Q: What are the target and the starting design?

A: The target is a Staphylococcus N-acetyltransferase, possibly one domain of it: MAEIKHGHNKFYVGDSEENPDAEMTYVPTGKDKIIIDHTGVDESLRGQGIAKQLVEAGVNYARENDIKILATCPFAKQVLEETPEYHDVLLKG

The starting design is a 74-residue minibinder: SSSIEDWFDEEIEEIFRDLKENEQELEEKIKKLKKSGKNKKEIEELEKFLKRTRKIIKEFKKRYDLKKKKKKSN

In silico complex, binder last:
């Protein structure tokens, strides 16, 4: 399974935060919110559920830090809305 | 979930203000770095992040303007 790392305003897979094999980026917004604006997975890693694992890492981070999530990224928005277990940290809109 | 629309409007307004503050801080940091004549890579990274921030602001402004029209017409 891929090891997901927490970088500067992102979660990512790979040896380089600057050139990761997969990433989910966010913009911190105020003290208690993040907005997920991009999710990307290298073609070689497609079909392994890595993008969903990145969203889950973001959800766990939000729970640990009392943070709410919005997403403009279509993939992350869809996963958050479709997964009832994540609704405790989701700002729907 | 039926009551979410009213307090969601207040959250959107707060998010919009917070994003505008982020935008201003990024603009100021980039301006300072450019005056130094160094830090080209850092400037490029901050400008990319500023573009991302502005894109999000535009999306929230659209939602904010729609919510303002809805309240006005009521």
């Amino acid at each position: 399974m891929a090891e997901i790392k927490h970088g500067h305003n992102k979660f990512y897979v790979g040896d380089s935060e600057e050139n990761p094999d997969a990433e989910m980026t966010y913009v911190p917004t105020g003290k208690d919110k993040i907005i997920i604006d991009h999710t990307g997975v290298d073609e070689s890693l497609r079909g392994q559920g890595i993008a969903k694992q990145l969203v889950e890492a973001g959800v766990n981070y939000a729970r640990e830090n009392d943070i709410k999530i919005l997403a403009t990224c279509p993939f992350a928005k869809q996963v958050l809305e479709e997964t009832p277990e994540y609704h405790d940290v989701l700002l729907k809109g | 979930s039926s009551s979410i629309e009213d307090w969601f409007d207040e959250e959107i307004e707060e998010i919009f203000r917070d994003l505008k503050e982020n935008e201003q801080e990024l603009e100021e940091k980039i301006k300072k770095l450019k005056k130094s004549g160094k830090n080209k890579k850092e400037i490029e990274e901050l400008e990319k992040f500023l573009k991302r921030t502005r894109k999000i602001i535009k999306e929230f402004k659209k939602r904010y303007d729609l919510k303002k029209k809805k309240k006005k017409s009521n």

All structures and outcomes here are computed, and none comes from a measurement.

Q: How does the binder sit?

A: Two helices lie against the target's strands and nearby loops. On the first, I15 and L19 cover target K33, L70, L91, T29 and I35, while E14 and D18 pair with target K33. On the second, F49, I56 and F60 rest on a surface that includes target V27, P28, I35 and L70, and R52 reaches target T25 and D37.

Q: What does R52I do, on the second helix?

A: The predicted effect is negative. Binder R52 donates a hydrogen bond to target T25 and forms a salt bridge with D37. Isoleucine can do neither, which may be why the variant has no reliable placement on the target.

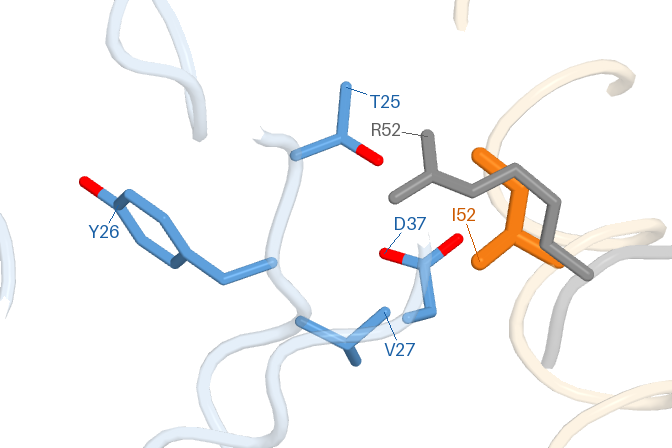
Close-up of R52I with target T25, Y26, V27 and D37, showing the old side chain in gray, the new in orange and target residues in blue. In every panel, a dashed line is a polar contact in that particular model; the text goes by what most predictions agree on, which may be fewer bonds.

Q: And F60N, further along that helix?

A: It is predicted to be severely damaging. The phenylalanine lies against target I35 and L70, and with asparagine the binding arrangement becomes uncertain. A small polar amide is probably poor cover for these hydrophobic side chains.

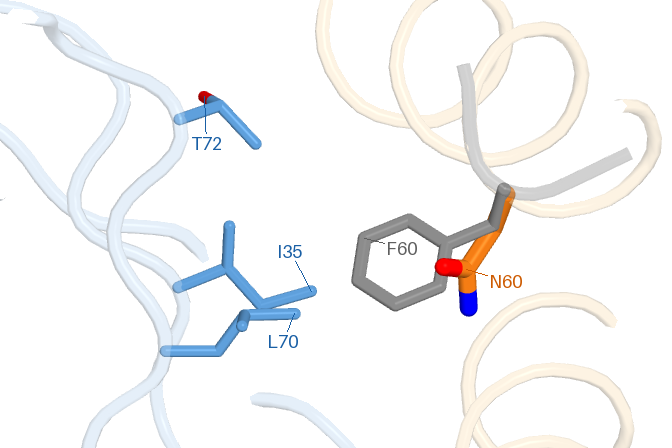
F60N beside target I35, L70 and T72.

Q: What about F8S, in the N-terminal loop?

A: It is predicted to be tolerated. Serine gives up the ring's contact with target G93, while binder W7 settles against target L91 and G93, perhaps compensating. Binder D18 also nears the like-charged target D32.

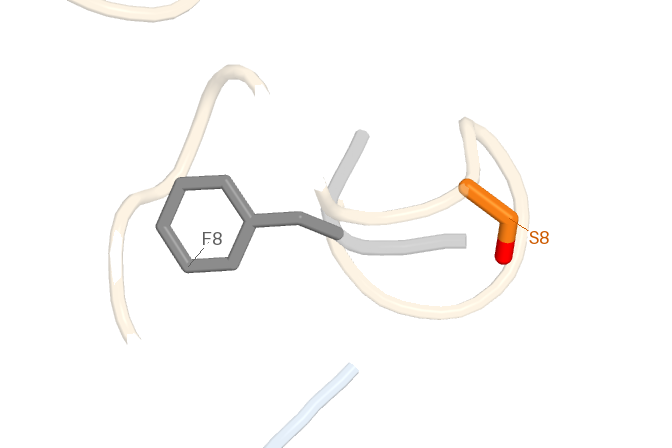
F8S, with the old binder overlaid on the new pose and no target residue near enough to draw.

Q: How does D6H fare in the same loop?

A: Predicted affinity is about the same. Neither side chain keeps a steady hold on the target, so losing the charge seems to matter little.

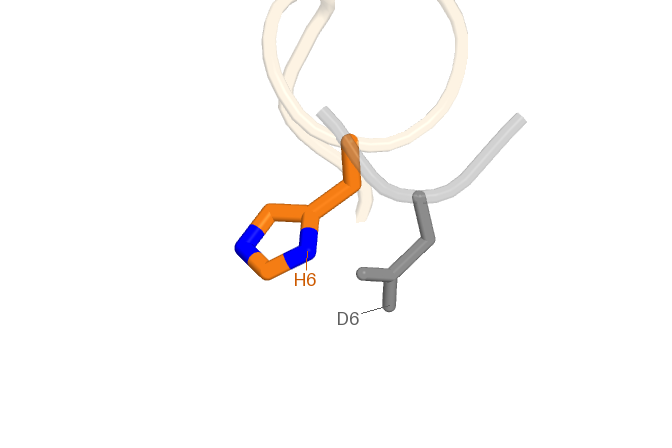
D6H, with no target residue near enough to draw.

Q: What happens with E11M, on the first helix?

A: The predicted effect is neutral. The glutamate has no lasting partner, whereas methionine leans on target L91. That pairing suits a hydrophobic side chain but brings no evident gain.

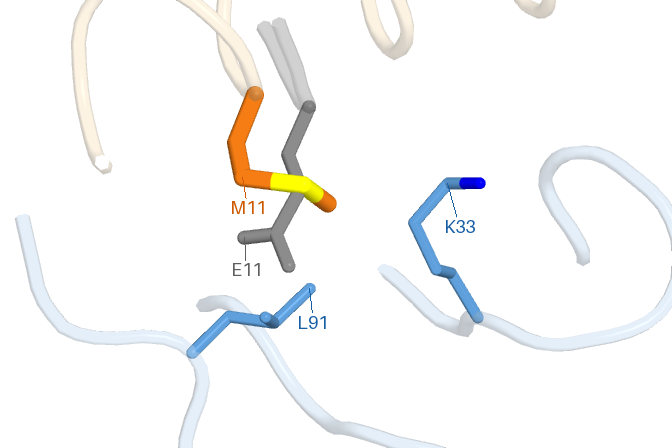
E11M with target K33 and L91.

Q: And F8D?

A: This edit is predicted to be tolerated. As with serine, contact with target G93 disappears and binder D18 approaches target D32. The aromatic ring appears dispensable.

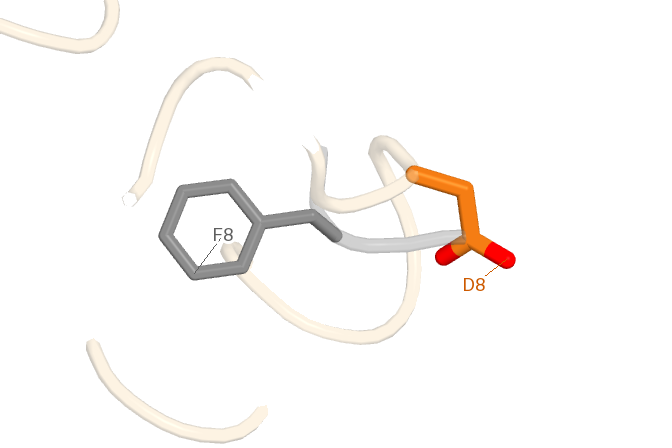
F8D, with the old binder overlaid on the new pose and no target residue within drawing range.

Q: What does R63Q do, on the second helix?

A: Predicted affinity hardly changes. Glutamine removes a positive charge near target K77 and finds no steady partner. Binder D18 meanwhile nears target D32, so one repulsion may be traded for another.

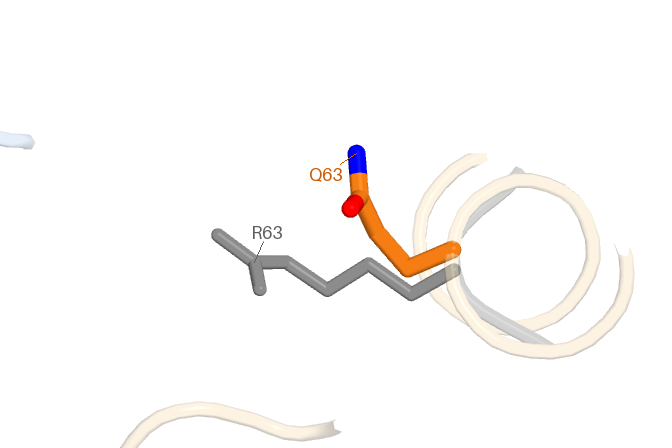
R63Q, with the old binder overlaid on the new pose and no target residue close enough to show.

Q: What about W7L, in the N-terminal loop?

A: It is predicted to stabilize the complex. Tryptophan only grazes target L91, but leucine nestles against L70, L91 and K92, while binder I15 lets go of target L70. The smaller, branched side chain probably fits this hydrophobic patch more readily. W7L enters the parent sequence.

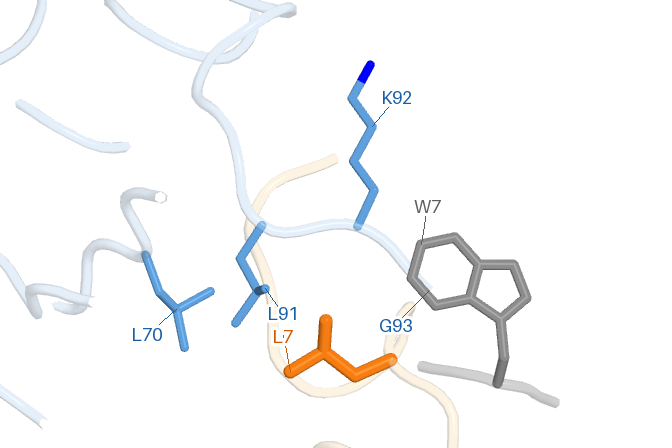
W7L with target L70, L91, K92 and G93, the old binder overlaid on the new pose.

Q: How does D6N compare with that parent sequence?

A: The predicted effect is neutral. A glancing contact with target G93 becomes a hydrogen bond between backbones, which requires no particular side chain and yields no clear benefit.

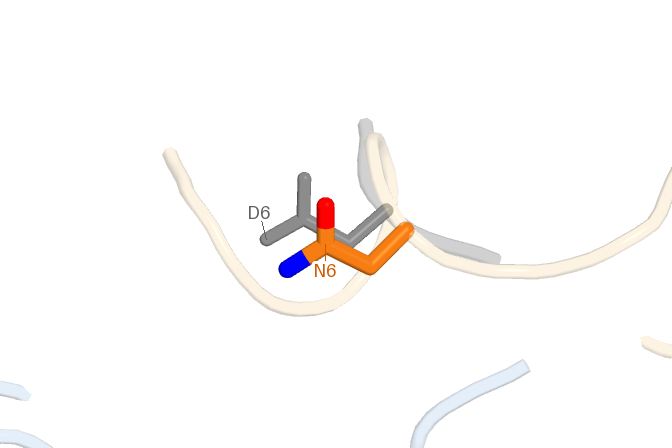
D6N, with no target residue within drawing range.

Q: And S1E, at the binder's tip?

A: Predicted affinity is lower. Serine brushes target E81, L91 and K92, while glutamate only skims K77. An added negative charge may be unwelcome near target E81, though such faint contacts leave the cause uncertain.

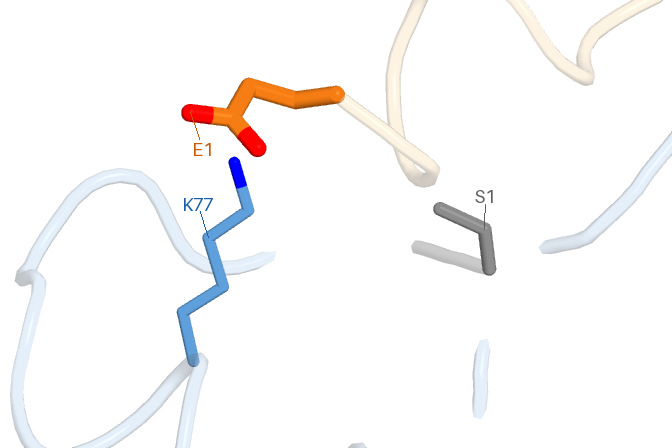
S1E with target K77, the old binder overlaid on the new pose.

Q: What does E45R do, on the second helix?

A: It is predicted to be advantageous. Glutamate makes no steady contact, whereas arginine lies against target H8, plausibly through its longer reach and flat guanidinium group. Binder R52 also packs against target T25, and binder R63 moves away from target K77. E45R joins W7L in the parent sequence.

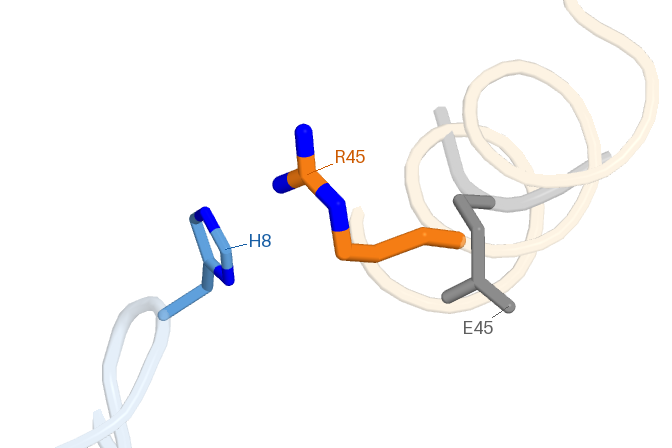
E45R beside target H8.

Q: What happens with F60W?

A: It is predicted to destabilize the complex. Phenylalanine touches both target I35 and L70, but tryptophan keeps only L70. Alongside F60N, this suggests that the site needs a suitable shape as well as hydrophobicity.

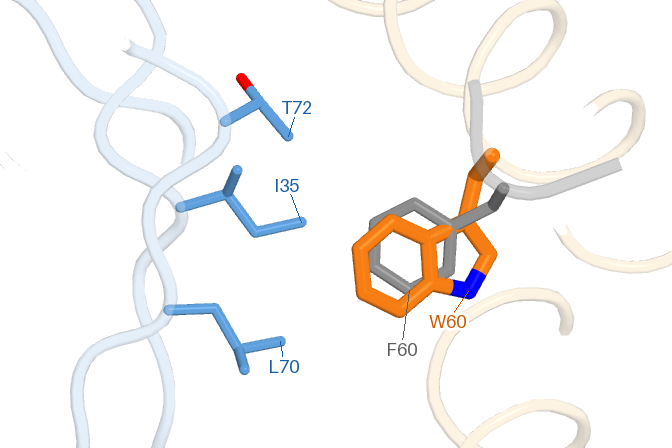
F60W with target I35, L70 and T72.

Q: And F49H, on the same helix?

A: It is predicted to be tolerated. Phenylalanine rests on target N9, V27 and P28, and the more polar histidine retains only N9. New packing between binder R52 and target D37 may offset the loss.

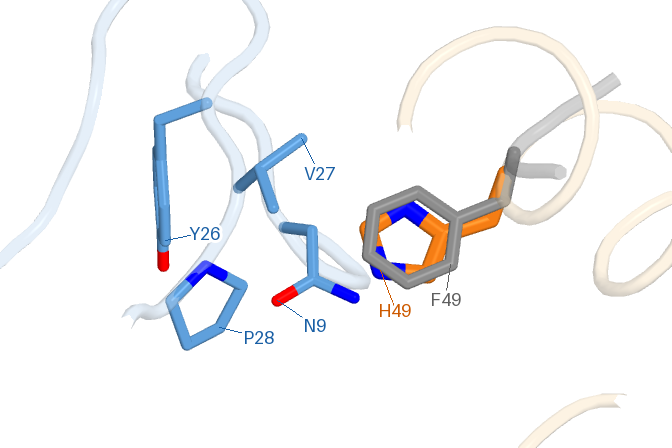
F49H with target N9, Y26, V27 and P28.

Q: How does E14F fare, on the first helix?

A: Predicted affinity is essentially unchanged. In this parent sequence the glutamate makes only marginal contact with target K33, as does phenylalanine, so the charge seems inessential.

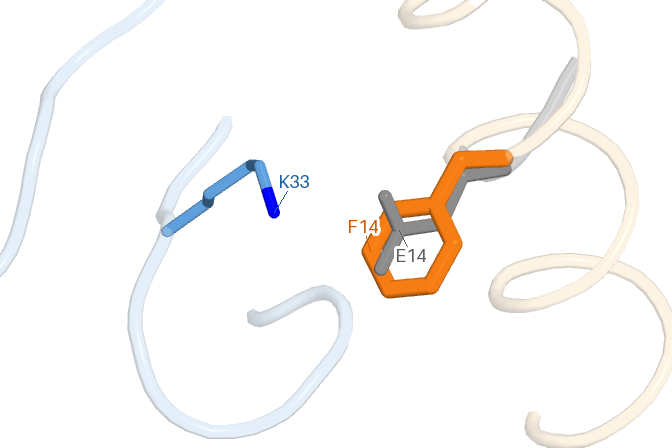
E14F beside target K33.

Q: What about R52L?

A: The predicted effect is negative. Leucine packs against target V27 and D37 but forfeits arginine's hydrogen bonds to T25 and the Y26 backbone, and its salt bridge with D37. Binder I15 gains target L91, while binder E14 and D18 approach target D32. As with isoleucine, a hydrocarbon side chain apparently cannot replace the polar network.

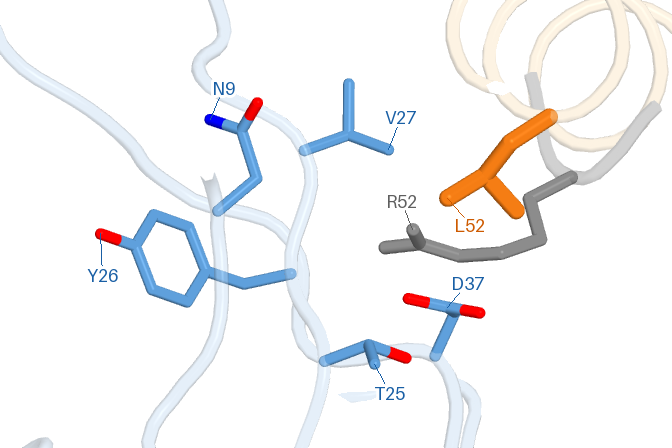
R52L with target N9, T25, Y26, V27 and D37.

Q: And F49L?

A: Predicted affinity is higher. Leucine touches the same target residues as phenylalanine: N9, V27 and P28. Elsewhere, binder I15 gains target L91, binder E14 and D18 near target D32, binder N22 loses its hydrogen bond to the target P28 backbone, and binder R52 stops packing on target T25. These mixed changes do not explain the gain, though leucine may simply fit better. F49L is carried forward.

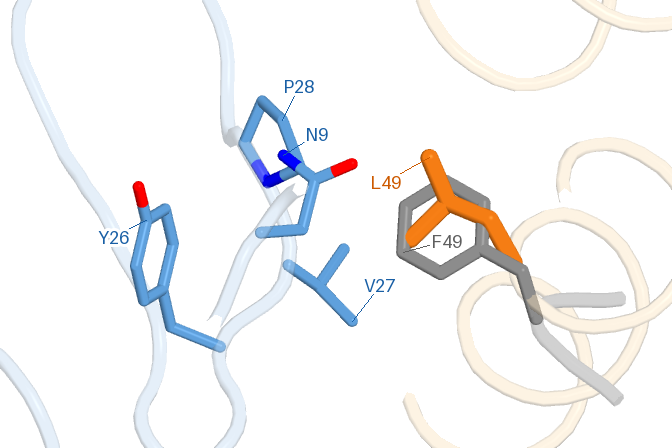
F49L with target N9, Y26, V27 and P28.

Q: Which design comes out best overall?

A: W7L/E45R/F49L, with a confidently modelled interface and much higher predicted affinity than the start: SSSIEDLFDEEIEEIFRDLKENEQELEEKIKKLKKSGKNKKEIERLEKLLKRTRKIIKEFKKRYDLKKKKKKSN

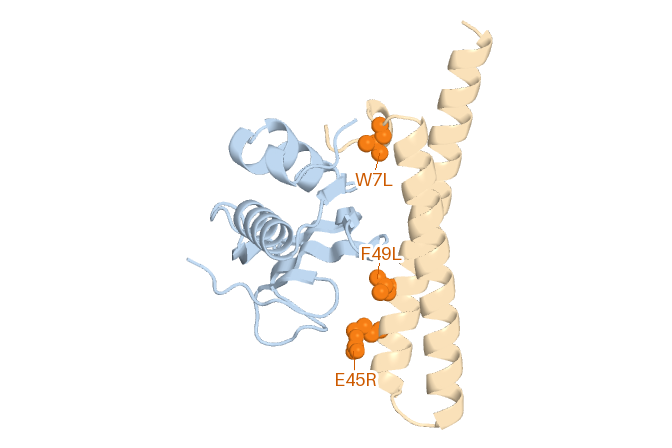
The final complex, with the target pale blue, the binder pale orange and the changed side chains as orange spheres.

Q: What does this target want from a binder?

A: The predictions favor phenylalanine at binder position 60, covering target I35 and L70, and arginine at 52, engaging target T25, Y26 and D37. They also favor leucine at 7 against target L70 and L91, leucine at 49 over target V27 and P28, and arginine at 45 beside target H8. Binder I15, L19 and I56 add hydrophobic packing and D18 pairs with target K33, although no variant tests them. Binder positions 6, 8, 11, 14 and 63 accept the substitutions tried without gaining from them. The predictions argue against aliphatic replacements at 52, a small polar residue or a bulkier ring at 60, and glutamate at position 1.